The target is a Roadblock/LAMTOR2 domain-containing protein from Thermoleophilia. Its site pairs a helix, rich in small and nonpolar residues, with a neighbouring β-strand in which glutamates alternate with hydrophobic side chains.

Target sequence: MRPPASTPALALRDLSELTTDVRAAIVLGTDGSLLAAEPERGDLGERLRELTLAVLEGADAAGGEPPTEVEIATQAGAVYVVRGKGSALALVAGRFTLSSLMRYDLRRMLADLGEGSG

Starting nanobody: QVQLVESGGGLVQPGGSLRLSCAASGFDFDILFMAWFRQAPGKEREGVSWLGIRTGSTTYVDSVKDRFTISRHNANNTVYLQMNMLKPEDTAIYYCAAYVGRGGGRLLRLEAYWGQGTQVTVSS

A model of the two together, with the target as the first chain:
């Protein structure tokens, strides 16, 4: 059986097919580099990358064990950040997204990327 | 009562400087980061700079890097944005945001609180 043929870009496309209210998403590598962004528009991916890294750094500084999931409530919806062994995903969603299902899907996708990466 | 109050905006010529302040009060929860956002006429609100409260780490969008500096006064809950070498494209309403967290272990939930904004106009 072949390993999953997942790439960062394919993973983001698959995620957007799972929910209708995804507005933006990125995949970050172990060094924080931007591996993929959806949509690919101007500097949106880089701005979301900078936000994501700042959020994770702040969360790590909160004390205790660093979180692996961060949910930021906004007036228009939420931002979800999930990280694993070195990769991270960030997704901007509207207010009609079910947060627990979204985090589950993001966690699952992150696992698939880690299993499929070399 | 939770409050974020921005001040320090105004009219300045290109190449000039302004220092914005954001005073946070009434928070019963830990503020994890504070940030500056801006909104130019007809545009969506965008992030400008972020400060981790405990770590002191700072992040900037590329368009303001090396011109803007975010900092914090340790004796009070005031965050500053020093804006140097201002350009007409920096004209916007600048908003302070505080991100408050609850949680431990695997999941951190954040809520953003916003100030009312302060106008910065860069014009010859």
């Amino acid at each position: 059986m072949r390993p999953p043929a997942s790439t960062p870009a394919l993973a983001l496309r698959d995620l957007s097919e799972l929910t209708t209210d995804v507005r933006a998403a990125i995949v970050l590598g172990t060094d924080g580099s931007l591996l993929a962004a959806e949509p690919e528009r101007g500097d949106l991916g880089e701005r979301l990358r900078e936000l994501t890294l700042a959020v994770l750094e702040g969360a790590d500084a909160a004390g205790g064990e660093p979180p692996t999931e961060v949910e930021i409530a906004t007036q228009a919806g939420a931002v979800y950040v999930v990280r694993g062994k070195g990769s991270a995903l960030a997704l901007v969603a509207g207010r009609f997204t079910l947060s627990s299902l979204m985090r589950y899907d993001l966690r699952r996708m992150l696992a698939d990327l880690g299993e499929g990466s070399g | 009562q939770v409050q974020l109050v921005e001040s320090g905006g105004g009219l300045v010529q290109p190449g000039g400087s302004l220092r914005l302040s954001c005073a946070a009060s009434g928070f019963d929860f830990d503020i994890l980061f504070m940030a500056w956002f801006r909104q130019a006429p007809g545009k969506e609100r965008e992030g400008v700079s972020w400060l981790g409260i405990r770590t002191g780490s700072t992040t900037y969008v590329d368009s303001v890097k090396d011109r803007f500096t975010i900092s914090r006064h340790n004796a009070n809950n005031t965050v500053y944005l020093q804006m140097n070498m201002l350009k007409p494209e920096d004209t916007a309403i600048y908003y302070c945001a505080a991100y408050v967290g609850r949680g431990g272990g695997r999941l951190l939930r954040l809520e953003a609180y916003w100030g009312q904004g302060t106008q910065v106009t860069v014009s010859s």

Numbering is sequential along each chain and follows no antibody scheme. The binder's CDR1 and CDR2 lie against the target helix from Leu51 to Ala62, while CDR3 pairs its backbone with target Thr68 to Ala73. Every contact and outcome here reflects how a structure prediction model sees the interface, and none comes from an experiment.

The first variant is L32Y/L108F. Binder Leu32 rests on target Ala62, while Leu108 sits among target Ala59, Pro67 and Val70 and forms backbone hydrogen bonds with Glu69 and Glu71. The variant ranks worse than the start, which remains the running best. It cannot be placed reliably on the target. An aromatic ring may be too bulky between helix and strand, though either mutation could be responsible.

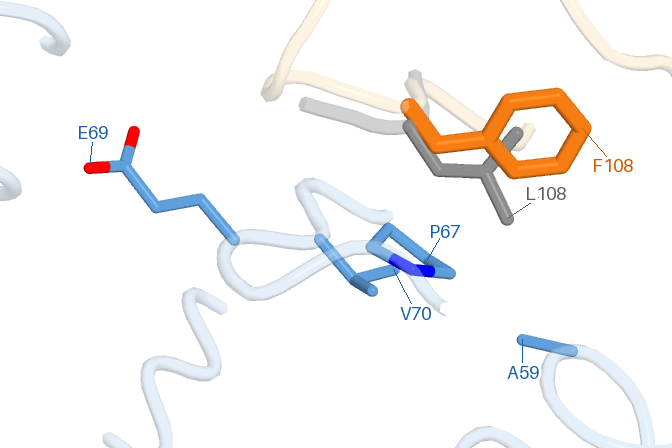
L108F beside target Ala59, Pro67, Glu69 and Val70, with the old side chain gray, the new one orange and target residues blue. Each close-up shows one of several predicted models, with close polar atoms joined by dashes; the text follows the consensus of the predictions, so the two can differ.

L32I/R54Y alters two binder residues that touch target Ala62, with Arg54 also hydrogen bonding to its backbone. Predicted binding is essentially unchanged, and the pair is not kept. Ile32 touches target Gly58 and Ala62, and Tyr54 lies on Ala61 and Ala62 without the hydrogen bond. Added packing may offset the lost polar contact.

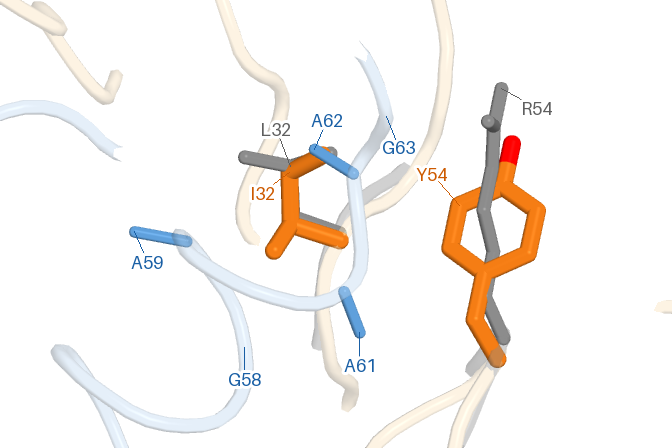
L32I/R54Y near target Gly58, Ala61 and Ala62.

R106I/L110Q changes two CDR3 residues that pair with the target backbone. Arg106 also forms a salt bridge with target Glu69, and Leu110 covers target Val70 and Ile72. This variant scores far below the start and is dropped. No dependable binding mode emerges. Losing the salt bridge or setting a polar amide against hydrophobic residues could each be the cause.

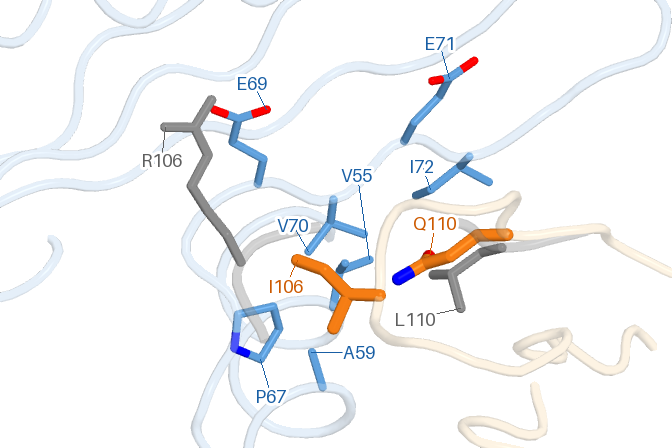
R106I/L110Q laid onto the earlier design's pose, near target Glu69, Val70 and Ile72.

G52I adds a side chain in CDR2, where the glycine has no steady contact with the target. It ranks better and becomes the running best. Ile52 settles on target Gly58, although binder Trp50 loses contact with target Leu51. A glycine leaves a hollow on a helix surface, and the isoleucine probably helps to fill the one at Gly58.

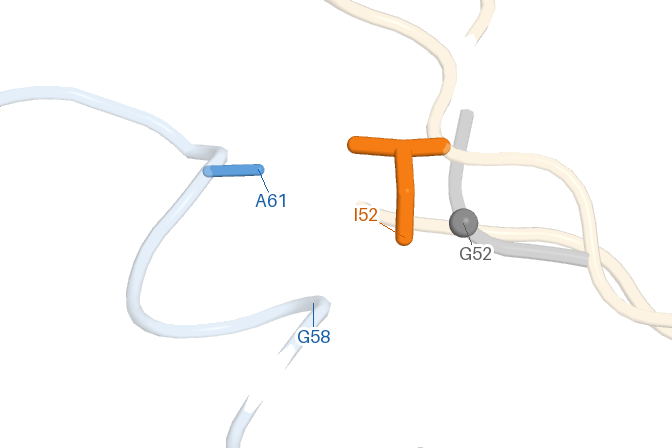
G52I opposite target Gly58 and Ala61.

In L107F, the binder leucine lying against target Glu69 and Arg103 becomes aromatic. The variant scores level with the running best and is not retained. Phe107 keeps both contacts and adds target Glu71, which suggests that this charged face has room for a ring but offers it little reward.

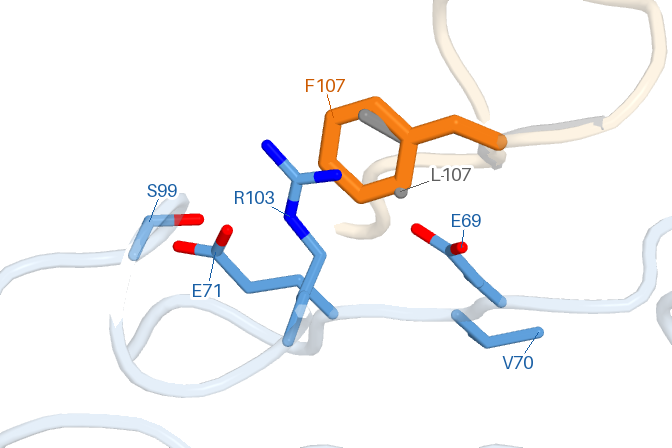
L107F with target Glu69, Glu71 and Arg103.

F33K/S57V replaces binder Phe33, which covers target Val55 and Gly58, and Ser57, which only grazes target Glu57. Predicted binding is sharply reduced, and the pair is discarded. The model finds no convincing arrangement for the complex. A lysine charge on a nonpolar stretch of helix is the likelier cause, but the valine is not tested separately.

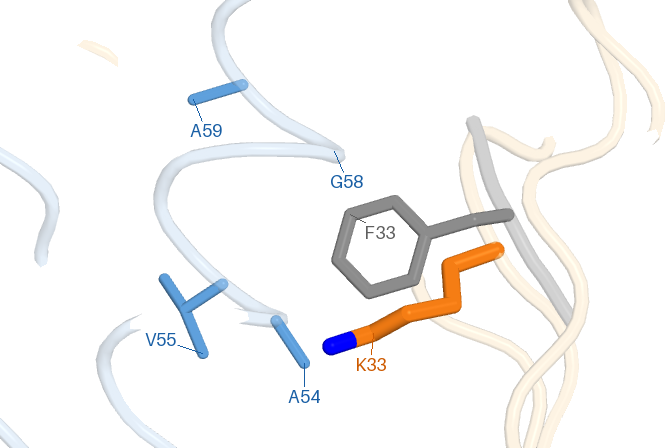
F33K against target Ala54, Val55, Gly58 and Ala59.

I52E/G105T mutates the binder isoleucine on target Gly58, along with a CDR3 glycine that brushes target Glu65, Pro66 and Pro67. It underperforms badly in silico, so the running best stands. Its position on the target is uncertain. Glu52 would bring a negative charge near target Glu57, and Thr105 might restrict a loop shape that glycine allows.

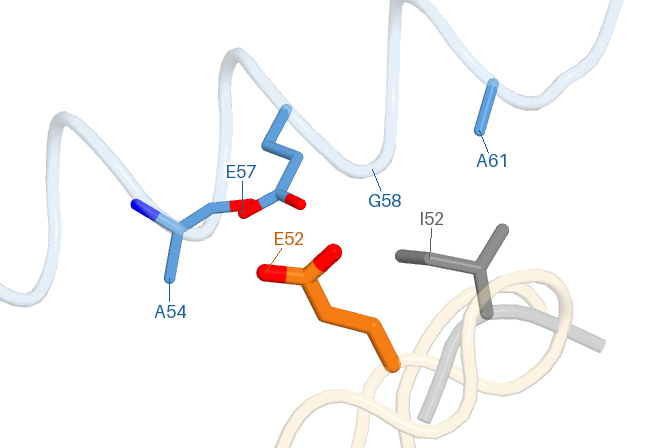
I52E near target Ala54, Glu57, Gly58 and Ala61.

S57R lengthens the binder serine that lightly touches target Glu57. The mutation is predicted to be harmless but no help, and it is left behind. Arg57 lies along Glu57 and forms a salt bridge with it. An ion pair at a protein surface often does little more than repay the cost of shedding water and ordering a long side chain, which may be the case here.

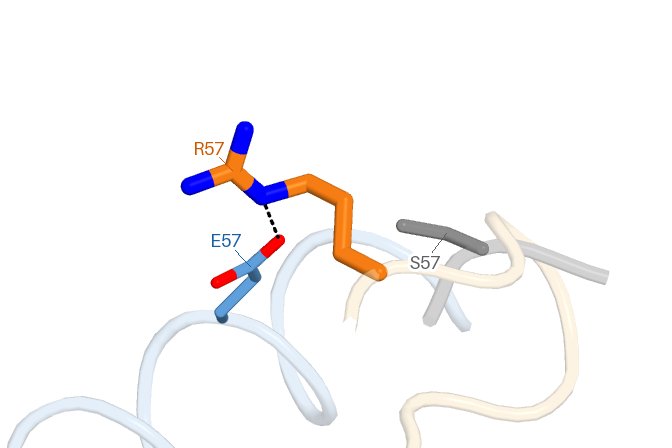
S57R beside target Glu57.

R106I, now alone, removes the arginine that bridges to target Glu69 and pairs its backbone with target Thr68 and Glu69. It ranks about the same as the running best and is not adopted. Ile106 loses the salt bridge but preserves the backbone bonds. The charge therefore seems dispensable, which points to L110Q as the damaging half of the earlier pair.

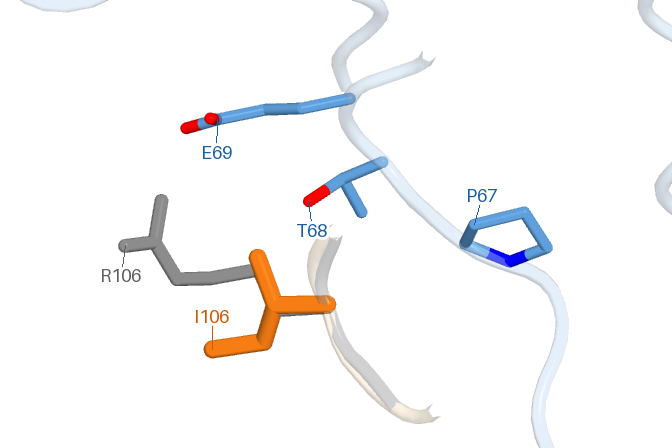
R106I alongside target Pro67, Thr68 and Glu69.

L110Y puts a phenol ring in place of the binder leucine on target Val70 and Ile72. The variant ranks far worse and is rejected. No trustworthy complex is predicted. Taken with the glutamine result, this suggests a snug hydrophobic site that accepts neither extra bulk nor polarity.

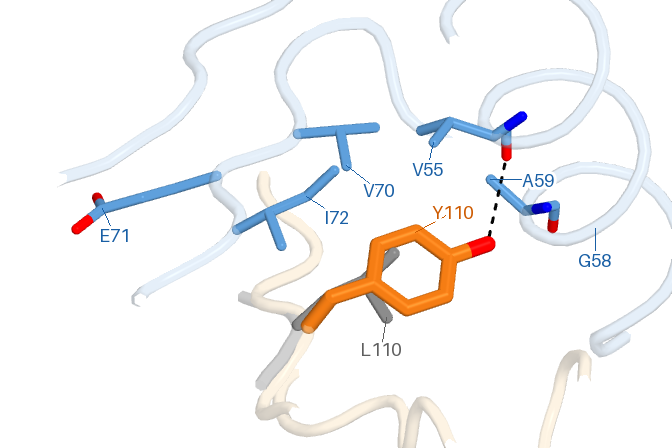
L110Y among target Val55, Ala59, Val70 and Ile72.

E111Q/A112L changes the next two CDR3 residues, both in only marginal contact with target Ala73. Predicted binding is improved, and this becomes the running best, with G52I retained. Gln111 rests against Ala73 and hydrogen bonds to its backbone, while Leu112 makes a backbone bond to Ala73 and leans on target Thr74. The longer strand pairing plausibly explains the gain, perhaps aided by removing a negative charge near an acidic strand. The two contributions cannot be separated.

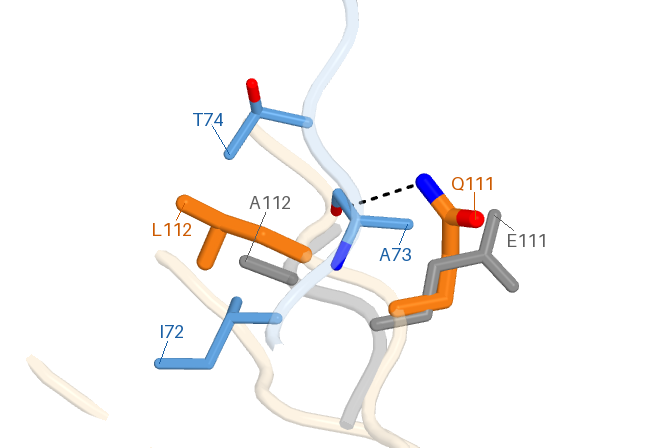
E111Q/A112L along target Ile72, Ala73 and Thr74.

I52R/R54K acts on CDR2, where Ile52 now touches target Glu57, Gly58 and Ala61, and Arg54 touches target Ala62. It scores far below the running best and is set aside. Arg52 hydrogen bonds to the backbone of target Gly58 and Asp60, but Lys54 holds no steady contact and binder Gln111 lets go of target Ala73. The new bonds may not repay the cost of partly burying a charge against the helix, though the lysine could share the blame.

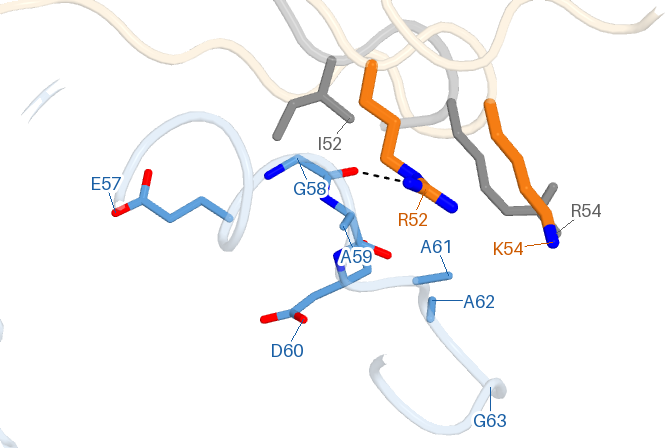
I52R/R54K over target residues Glu57 to Gly63.

Y99F/L112M makes conservative changes to binder Tyr99, on target Ile72, and Leu112, on target Ala73 and Thr74. The ranking hardly moves, and the running best stays. Both new residues reproduce the old contacts, so neither the hydroxyl nor the exact shape of the leucine appears essential.

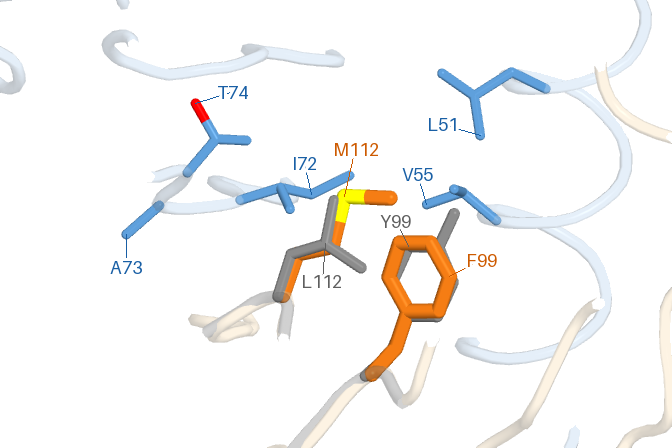
Y99F/L112M with target Leu51, Val55, Ile72, Ala73 and Thr74.

T59Y replaces a CDR2 threonine that hydrogen bonds to target Glu57 in the running best. The mutation is predicted to be harmful and is not kept. Tyr59 gives up that bond and lies against target Ala54, apparently a poor exchange for a small, well-placed polar group.

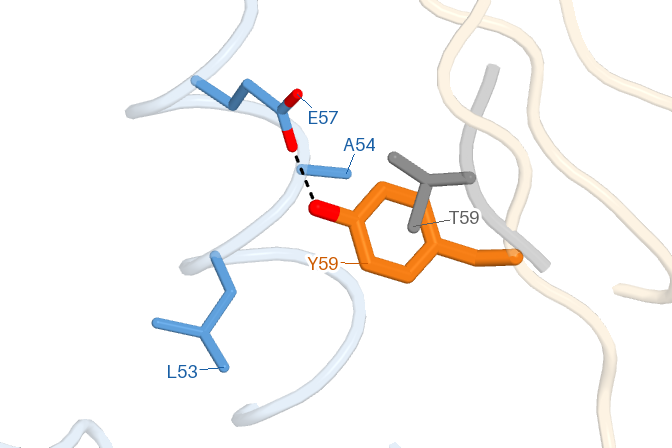
T59Y near target Leu53, Ala54 and Glu57.

G105F/R109N alters binder Gly105, which skims target Glu65 and Pro67, and Arg109, which forms a salt bridge with target Glu71 while close to the like charge of target Arg103. Predicted binding falls steeply, and both mutations are dropped. The model cannot settle on a docked structure. Any relief of repulsion seems outweighed by the lost salt bridge, the loss of glycine's flexibility, or both.

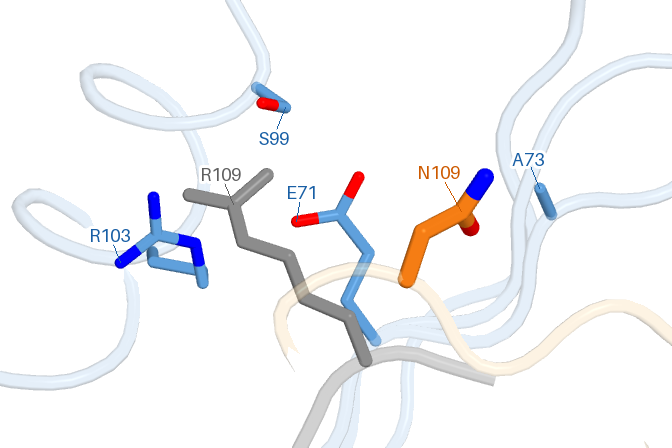
R109N laid onto the earlier design's pose, near target Glu71, Ala73, Ser99 and Arg103.

L110A trims the binder leucine that covers target Val70 and Ile72. This variant underperforms the running best by a wide margin in silico and goes no further. Ala110 keeps its backbone bonds to target Glu71 and Ala73, but the side-chain packing is gone. Strand pairing alone thus appears insufficient here, and leucine seems to offer a fit that alanine, tyrosine and probably glutamine lack.

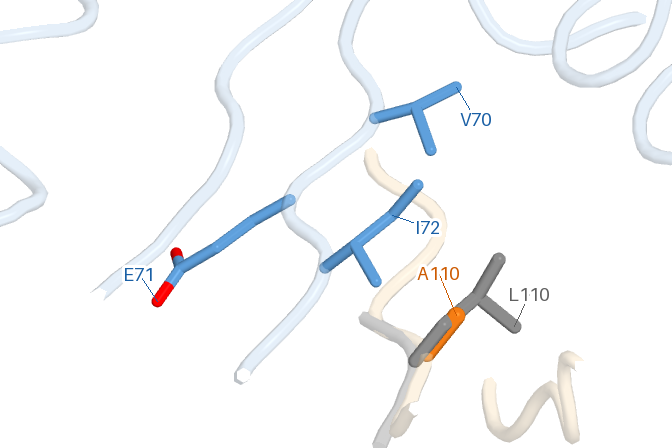
L110A facing target Val70, Glu71 and Ile72.

F33L/Y99F changes binder Phe33, on target Val55 and Gly58, together with Tyr99, on target Ile72. It scores above the running best and takes its place. Leu33 touches target Ala54 and Val55, while Phe99 now reaches target Leu51 and Val55 as well as Ile72. Y99F gains no such contacts when paired with L112M, so the smaller Leu33 may be making room for the ring, although F33L is never tested alone.

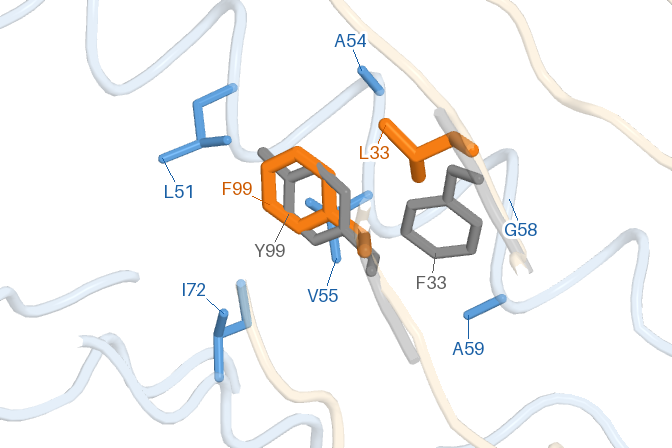
F33L/Y99F against target Leu51, Ala54, Val55 and Ile72.

R54K/L107F replaces binder Arg54, now packed against target Ala61 and Ala62 and hydrogen bonded to their backbone, and Leu107, on target Glu69 and Arg103. Predicted binding is about the same, and the pair is not taken up. Lys54 retains only packing with Ala61, and Phe107 again adds target Glu71. Since L107F is also neutral alone, the lysine seems tolerated, which implicates I52R in the earlier decline of I52R/R54K.

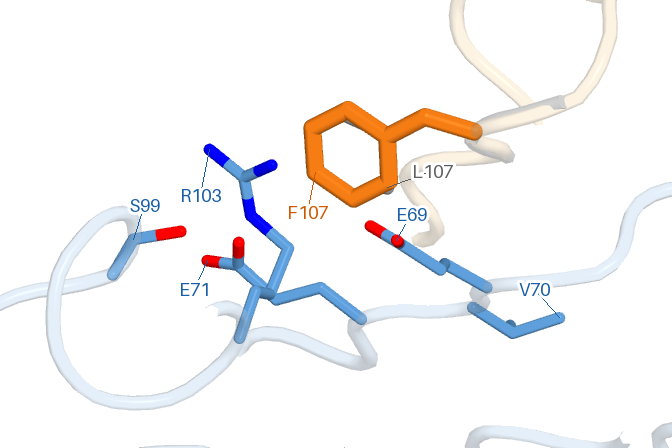
L107F beside target Glu69, Val70, Glu71, Ser99 and Arg103.

The best design overall carries F33L/G52I/Y99F/E111Q/A112L. It ranks far better than the start, and its interface is predicted with confidence.

Final sequence: QVQLVESGGGLVQPGGSLRLSCAASGFDFDILLMAWFRQAPGKEREGVSWLIIRTGSTTYVDSVKDRFTISRHNANNTVYLQMNMLKPEDTAIYYCAAFVGRGGGRLLRLQLYWGQGTQVTVSS

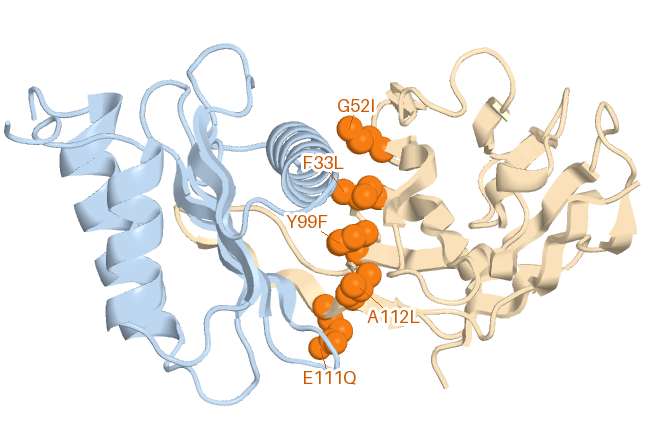
The whole final complex, with the target pale blue, the binder pale orange and the side chains that differ from the start as orange spheres.

Against this target, the predictions favor a CDR3 whose backbone pairs with target Thr68 to Ala73, extended at its end by Gln111 and Leu112. The clearest preference is for leucine at binder position 110, over target Val70 and Ile72, with weaker evidence for leucine at 108. On the helix they favor compact hydrophobic packing, with Ile52 over target Gly58 and the combination of Leu33 and Phe99 around target Val55. Threonine is preferred to tyrosine at binder position 59.

Binder positions 54, 57, 106 and 107 are more permissive, and adding a salt bridge at 57 or removing one at 106 makes little computed difference. The changes to avoid are a smaller, bulkier or more polar residue at 110 and, on the evidence of paired mutations only, a charge at 33 or 52 and the replacement of Gly105 or Arg109.